The site on ribosomal protein uL23 from Natranaerobius thermophilus posed a mixed chemical problem. Greasy side chains lay among acidic ones, spread over a helix, bits of strand and neighboring loops, so a binder had to cover the former without stranding the charges of the latter away from water. The binder here was a nanobody, numbered sequentially along its chain and not by an antibody scheme. All structures and binding outcomes below were computed, and none was measured.

The target sequence: MDPRDVIIKPWITEQSTDQMEENKYTFVVAKDANKTQIKDAVQKLFGVKVKQVNTMNMKGKPKRLGIYQGKTPSWKKAIITLTDDSKAIDLFE

The starting nanobody: QLQLVESGGGLVQAGGSMRLSCAASRNVNINLYGWHRQAPGKQRELVAKISKRAIYYADSVKGRFTISRDNTKNTVYLQMNSLKVEDTAVYYCAARLYYEYLAYWGQGTQVTVSS

Here is the predicted structure of the unmutated complex.
Amino acid sequence: MDPRDVIIKPWITEQSTDQMEENKYTFVVAKDANKTQIKDAVQKLFGVKVKQVNTMNMKGKPKRLGIYQGKTPSWKKAIITLTDDSKAIDLFE
Amino acid sequence: QLQLVESGGGLVQAGGSMRLSCAASRNVNINLYGWHRQAPGKQRELVAKISKRAIYYADSVKGRFTISRDNTKNTVYLQMNSLKVEDTAVYYCAARLYYEYLAYWGQGTQVTVSS
């Protein structure tokens, strides 16, 4: 699987960006990607050394449009922990 | 579209100090600011980045450079002390908003450190 198809975009929130001090970075990833695919993709895309990948399947949130009820799409979240000797993920490029 | 405008660059002697500023063109809620630099013949590298509470510095600048932000002015700063000739580069400001797909980049400001 092409690394650019595995790693969709950074997940930029107050919490996720504050976790930079713990060498942790959060991404939206392909729903069918496993931890090994995510690790390999992150290392290839960013040139970093990955210590650990944690994934979570995020539920869609309820929403309403008039009389209709639905959900925002579900998505897969990955939290990437880098090794202590790794360079940082840039997050801008 | 958000525009970032760097200022404060120029010529400085080694051992000197310089402060860069980068102002965002709109009053928007910026999550991350970053400073990058590109020396002649080299790839652009991250120098520092700052979120609301977290700061990162490249090893080459730790202890000499300080990043800070003023959210009331939508501005990020880079205080550069103890400058070395190898700090000579074009310095670029970058910013990310919440959930946005792409980062925004400034046009760069030249910093030249002479011996």

In the starting model, the nanobody surrounded the target's F92 with L32, H36, L46, K49, A94, R96, A103 and W105. Its CDR2 loop lay along the target helix carrying E14, T17 and D18, while CDR3 reached the target's W11 and T13. Each mutant was made from the best design so far and compared with it.

## Mutant 1: A94→Y and A103→F

With A94→Y and A103→F, the nanobody's predicted hold on the target loosened sharply. Both CDR3 alanines had rested against the target's F92, and with two aromatic rings in their place, no reliable binding arrangement emerged. Crowding was a likely cause, though the pair did not separate the two effects. Both alanines stayed.

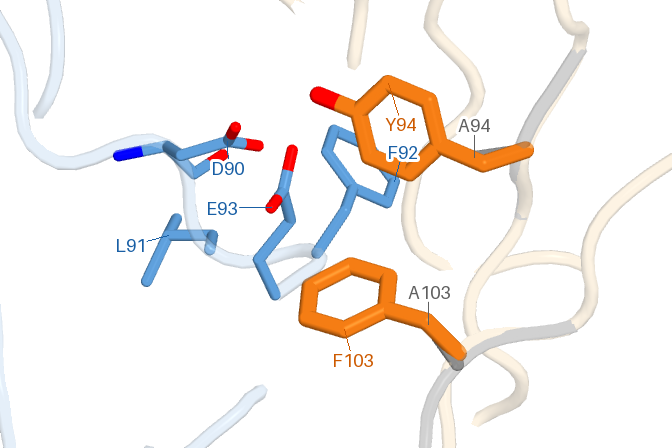
A94→Y and A103→F laid onto the earlier design's pose near target D90, L91, F92 and E93, with old side chains gray, new ones orange and target residues blue. Throughout, dashed lines are the polar contacts of just the one model drawn; the description keeps to bonds found in a majority of the models.

## Mutant 2: R53→Y

With R53→Y in place, the target was predicted to be engaged less well than by the starting design. In CDR2, the arginine had formed salt bridges with the target's E14 and D18. The mutant could not be placed with confidence, but a neutral tyrosine would presumably forfeit that charge pairing. Arginine was kept.

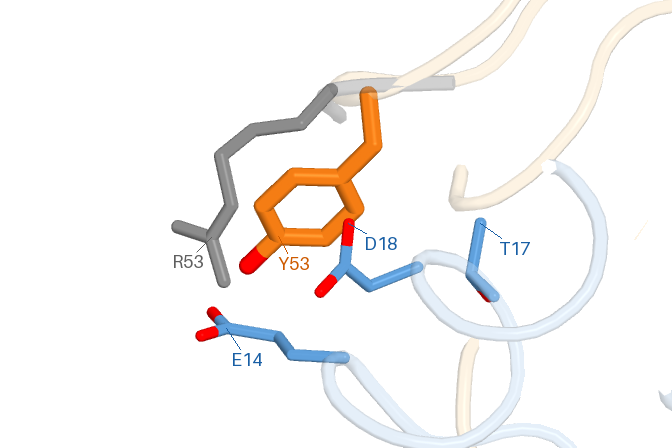
R53→Y beside target E14, T17 and D18.

## Mutant 3: A103→L

A103→L seemed, in the prediction, strongly unfavorable to binding. The alanine's methyl group had touched the target's F92, and leucine left the complex without a dependable model. Because leucine is also hydrophobic, size was the likelier problem. Enlarging this one position was enough to do the damage, and the mutation was dropped.

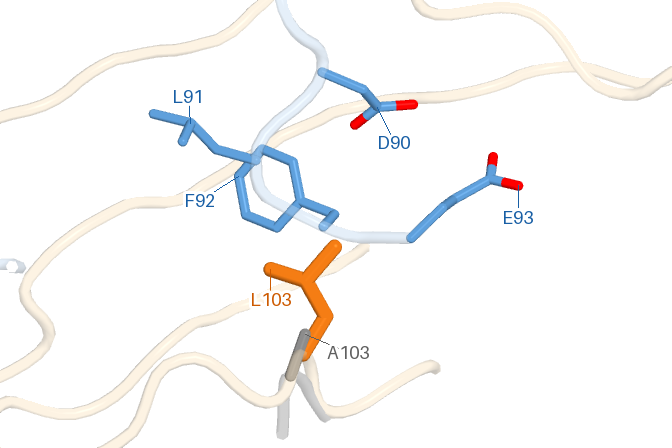
A103→L laid onto the earlier pose, near target D90 through E93.

## Mutant 4: Y33→F

With Y33→F, the modelled hold was essentially unchanged. This CDR1 ring only grazed the target's F92, with or without its hydroxyl, which suggested that the hydroxyl contributed little. The nanobody's K52 stopped packing against target E14 at no evident cost. The starting design remained the best so far.

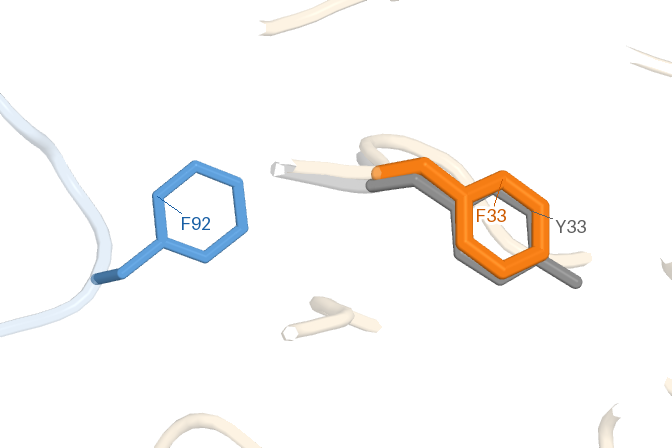
Y33→F near target F92.

## Mutant 5: Y98→K

With Y98→K in place, predicted engagement was far worse than for the best design so far. The CDR3 tyrosine had lain against the target's T13 and E14. A lysine near a glutamate might look attractive, yet no trustworthy complex resulted, leaving no new contacts to explain the drop. The lysine was not kept.

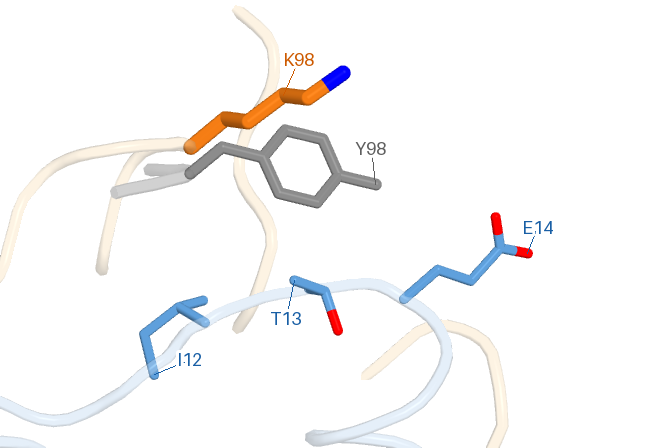
Y98→K laid onto the earlier pose, beside target I12, T13 and E14.

## Mutant 6: S51→D

The calculation suggested that S51→D was unfavorable to binding. This CDR2 serine had touched the target's T17 and hydrogen-bonded to its D18. The mutant's placement was uncertain, but aspartate would have set one negative charge beside another, making repulsion a reasonable inference. The mutation was discarded.

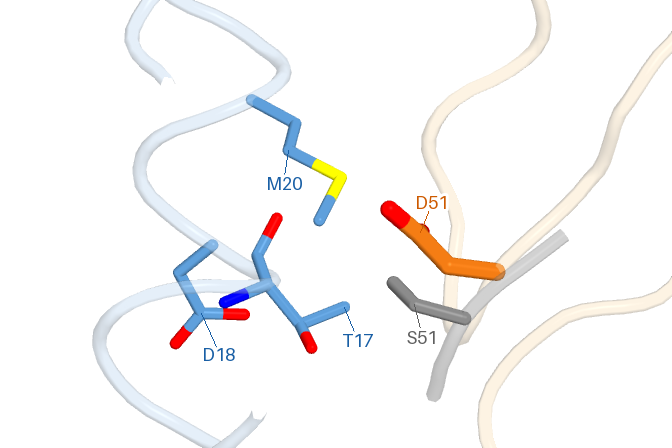
S51→D near target T17, D18 and M20.

## Mutant 7: L32→F

With L32→F, the computed grip weakened. The CDR1 leucine had nestled among the target's M20, L91 and F92, whereas phenylalanine gave no convincing bound structure. The patch was hydrophobic, but a larger, flat ring probably fitted it less well than a branched chain. Leucine stayed.

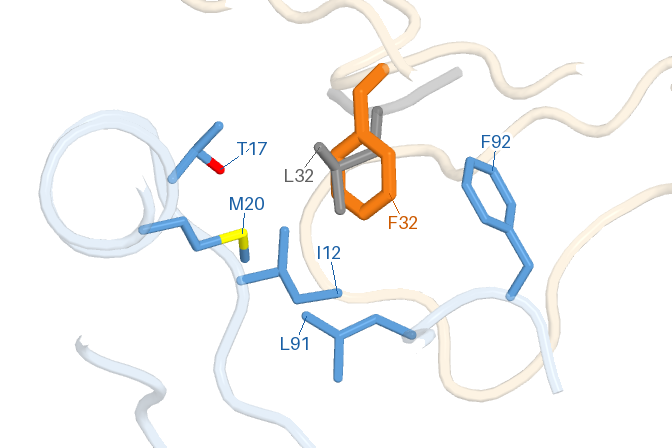
L32→F among target I12, T17, M20, L91 and F92.

## Mutant 8: S51→A

With S51→A in place, the target was predicted to be engaged better than by the starting design. Alanine kept the contact with target T17 and gave up the hydrogen bond to D18. In exchange, the backbones of nanobody K52 and A54 bonded to that aspartate, and K49 bonded to the backbone of target D90, although L32 lost touch with target M20. Removing the hydroxyl may have let CDR2 settle more snugly around the acid. This became the best design so far.

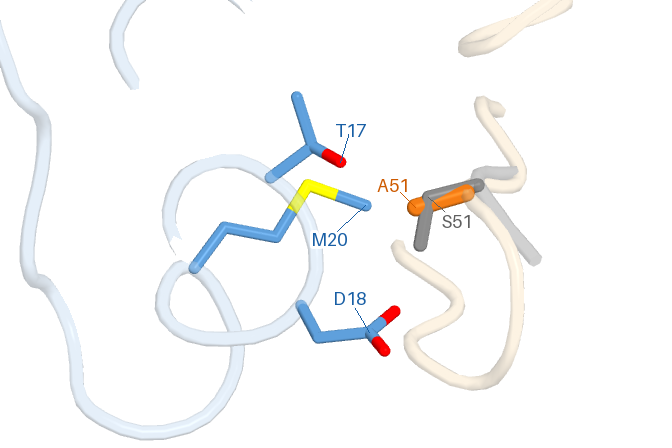
S51→A near target T17, D18 and M20.

## Mutant 9: K52→Y and R96→F

Added to that design, K52→Y and R96→F appeared highly unfavorable to predicted binding. K52 in CDR2 had made a salt bridge with target E14. R96 in CDR3 had leaned on target I12, L91 and F92 and hydrogen-bonded to the L91 backbone. The mutant found no reliable pose, perhaps because the rings could not reproduce those polar links. Neither mutation could be blamed alone, and both were dropped.

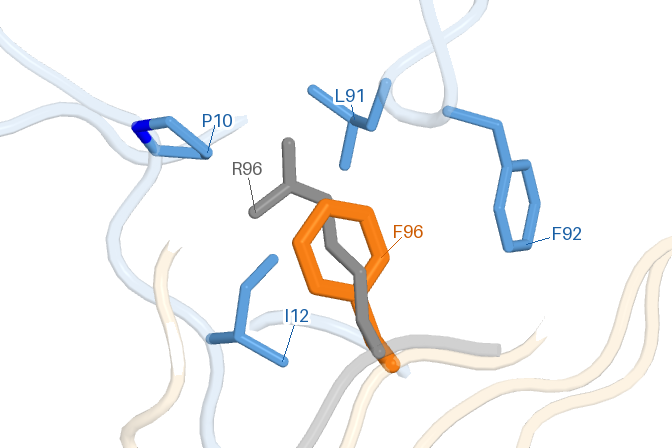
R96→F near target P10, I12, L91 and F92.

## Mutant 10: Y101→W

With Y101→W, the predicted hold loosened. The CDR3 tyrosine had rested on the target's K9, and tryptophan kept that contact while also reaching target I8. The contacts did not explain the decline, a reminder that touching more of a target need not help. Tryptophan was set aside.

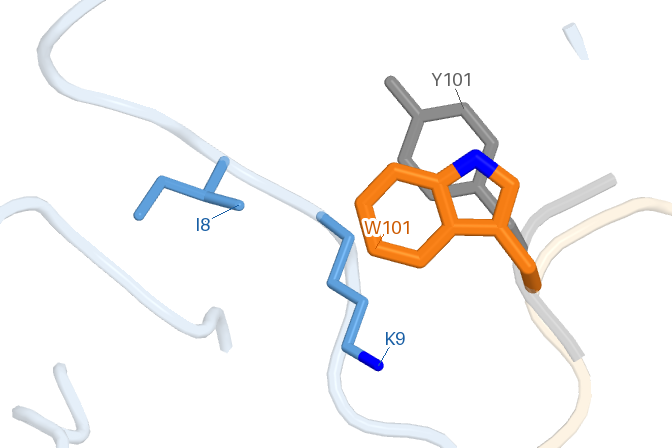
Y101→W beside target I8 and K9.

## Mutant 11: N31→V

With N31→V in place, modelled engagement was far better than for the best design so far. The CDR1 asparagine had touched target I12 and T17, with hydrogen bonds to T17 and the T13 backbone. Valine lost those bonds but packed against all three residues. Elsewhere, nanobody L32 reached target T17, A51 met target D18, and the Y99 backbone bonded to target K9, while a backbone bond from I55 to target E21 disappeared.

Burying an amide means stripping away its water, and the asparagine's bonds may not have repaid that cost. V31 was carried forward with A51.

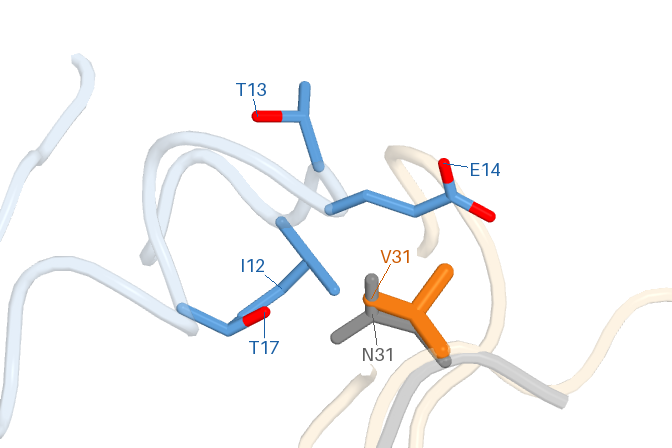
N31→V beside target I12, T13, E14 and T17.

## Mutant 12: A95→M and A103→W

Together, A95→M and A103→W looked very unfavorable to binding in the calculation. In CDR3, A95 had only brushed the target's F92, while A103 sat against it. No credible complex emerged. The methionine's share was unknown, but the result matched the earlier signs that position 103 had little spare room. Neither mutation was kept.

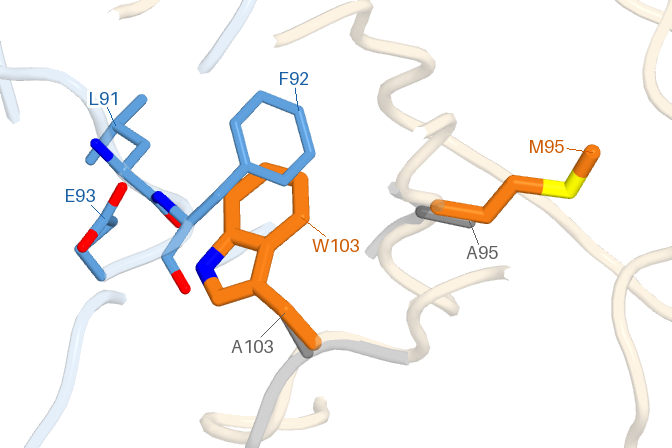
A95→M and A103→W laid onto the earlier pose, near target L91, F92 and E93.

## Mutant 13: L102→D

With L102→D, the expected hold stayed about the same. Neither residue made lasting contact with the target from this CDR3 position, which probably explained why so drastic a chemical change mattered so little, even next door to A103. Leucine was retained.

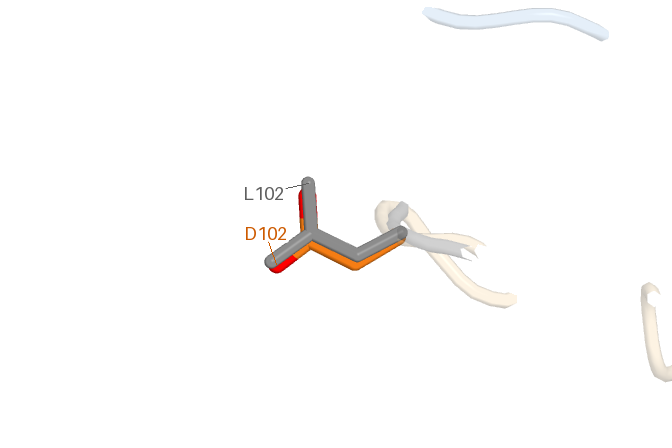
L102→D, with no target residue close enough to be drawn.

## Mutant 14: Y98→E and Y101→D

With Y98→E and Y101→D in place, the target was predicted to be engaged better than by the best design so far. D101 kept the contact with target K9 and added a salt bridge to it. E98 still touched target T13, but traded the tyrosine's packing and hydrogen bond with E14 for a bond to that residue's backbone. Nanobody V31 shifted from target I12 and T17 toward E14, and L32 regained target M20.

The target's E14 lay at the start of a helix, where exposed backbone amides tend to welcome negative charge. That could also explain why lysine had fared badly at 98. The two mutations shared the credit, and both were carried forward.

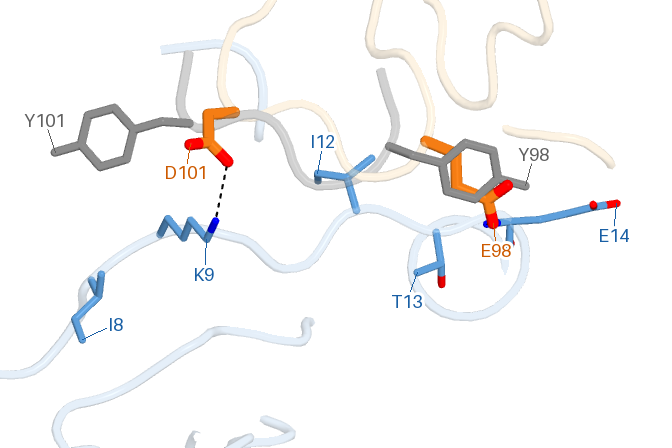
Y98→E and Y101→D near target I8, K9, I12, T13 and E14.

## Mutant 15: R96→I and D101→S

As a pair, R96→I and D101→S seemed inconsequential for predicted binding. Isoleucine lost the hydrogen bond to the target's L91 backbone but packed against L91 as well as I12 and F92. Serine gave up the salt bridge while touching target K9 and P10, and nanobody L46 gained contact with target F92. Added packing may have offset the lost polar links. R96 and D101 stayed.

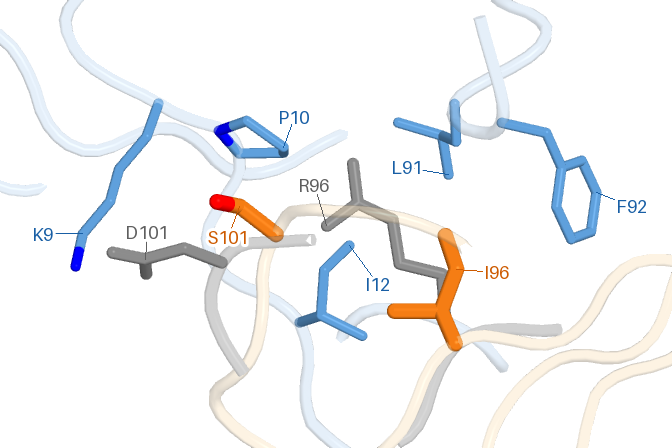
R96→I and D101→S near target K9, P10, I12, L91 and F92.

## Mutant 16: A54→H and Y56→I

With A54→H and Y56→I, both in CDR2, the computed hold slackened. Histidine kept the alanine's contacts with target M20 and E21 but lost both the packing and the backbone hydrogen bond with D18. Isoleucine scarcely reached target A88, where tyrosine had rested, and nanobody L32 came away from target T17 and M20. Either mutation might have unsettled the fit along the helix, and both were dropped.

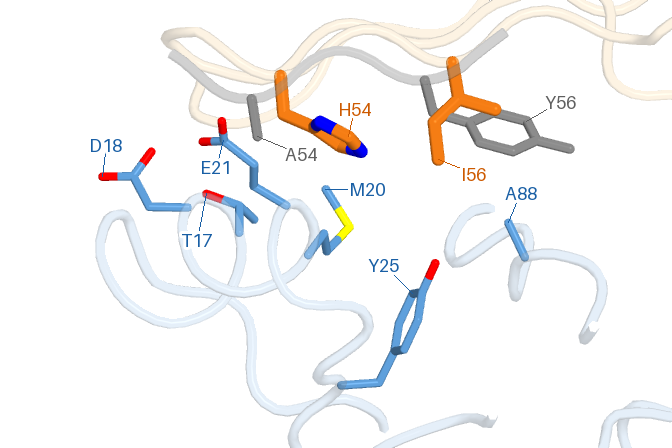
A54→H and Y56→I near target D18, M20, E21, Y25 and A88.

## Mutant 17: K49→R

With K49→R in place, the target was engaged about as well as before in the model. Like the CDR2 lysine, arginine lay against target M20 and F92 and bonded to the I89 backbone. It added hydrogen bonds to target Y25 and the D90 backbone, while nanobody L32 and A51 lost some packing on the helix. Either long, positive side chain apparently served, and lysine remained.

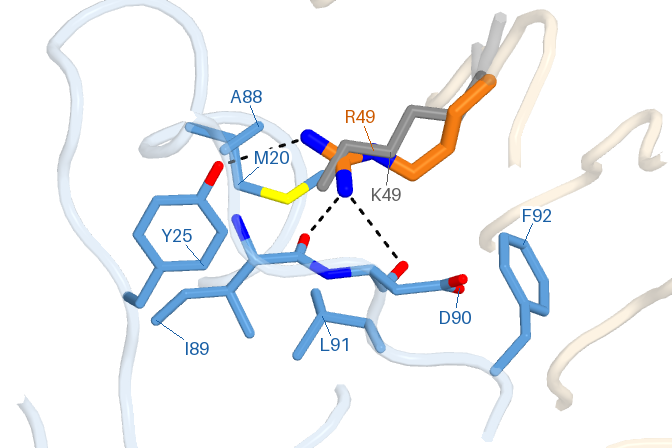
K49→R among target M20, Y25, I89, D90 and F92.

## Mutant 18: G34→Q

In the best design so far, G34→Q appeared strongly unfavorable to predicted binding. The CDR1 glycine had hardly touched the target's F92. Glutamine pressed against that ring and hydrogen-bonded to target D90, but framework residues H36 and L46 lost their packing on D90, and L32 lost target M20. The new side chain seemingly made its contacts at its neighbors' expense. Glycine was kept.

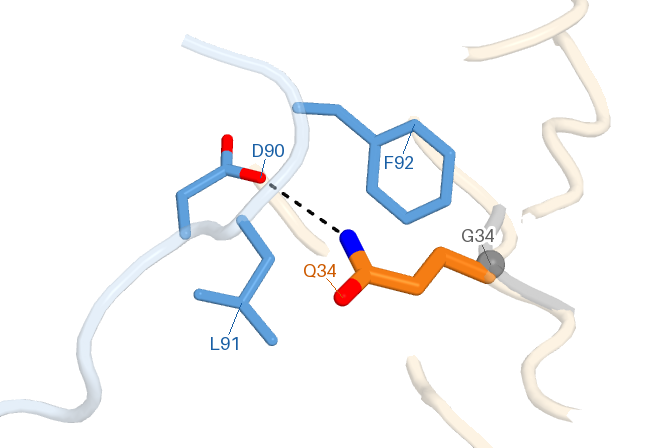
G34→Q near target D90, L91 and F92.

## What the predictions favored

The best design overall was mutant 14, carrying N31→V, S51→A, Y98→E and Y101→D. Its predicted binding was far better than that of the start, and its interface was modelled with confidence.

The final sequence: QLQLVESGGGLVQAGGSMRLSCAASRNVNIVLYGWHRQAPGKQRELVAKIAKRAIYYADSVKGRFTISRDNTKNTVYLQMNSLKVEDTAVYYCAARLEYEDLAYWGQGTQVTVSS

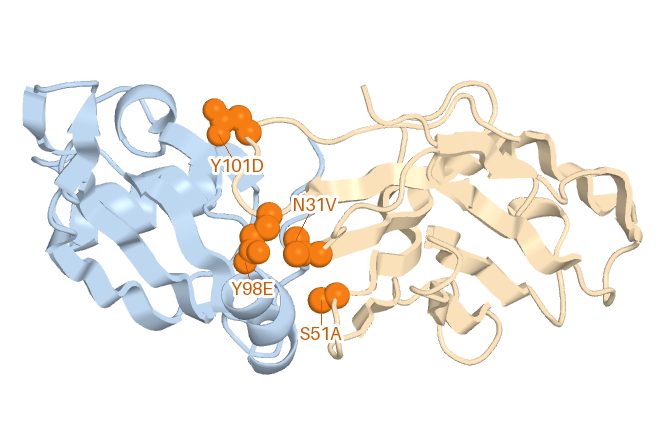
The whole final complex, with the target pale blue, the nanobody pale orange and side chains that differ from the start as orange spheres.

Along the target's helix, the predictions favored compact nonpolar side chains at nanobody positions 31 and 51, with R53 and the CDR2 backbone supplying partners for target D18. They also favored leaving the A54 and Y56 pair intact. In CDR3, acids at 98 and 101 did well together, facing the target's E14 backbone and K9, although that salt bridge could be given up when position 96 changed too. Aspartate at 51, tyrosine at 53, lysine at 98, tryptophan at 101 and paired aromatics at 52 and 96 were all disfavored.

Around the target's F92, the predictions favored preserving the pocket: leucine at nanobody position 32, lysine or arginine at 49, and small residues at 34 and 103, probably also at 94. Framework H36 and W105 lined it too, though they were never varied. The clearest thing to avoid was extra bulk in the space that this target ring appeared to need.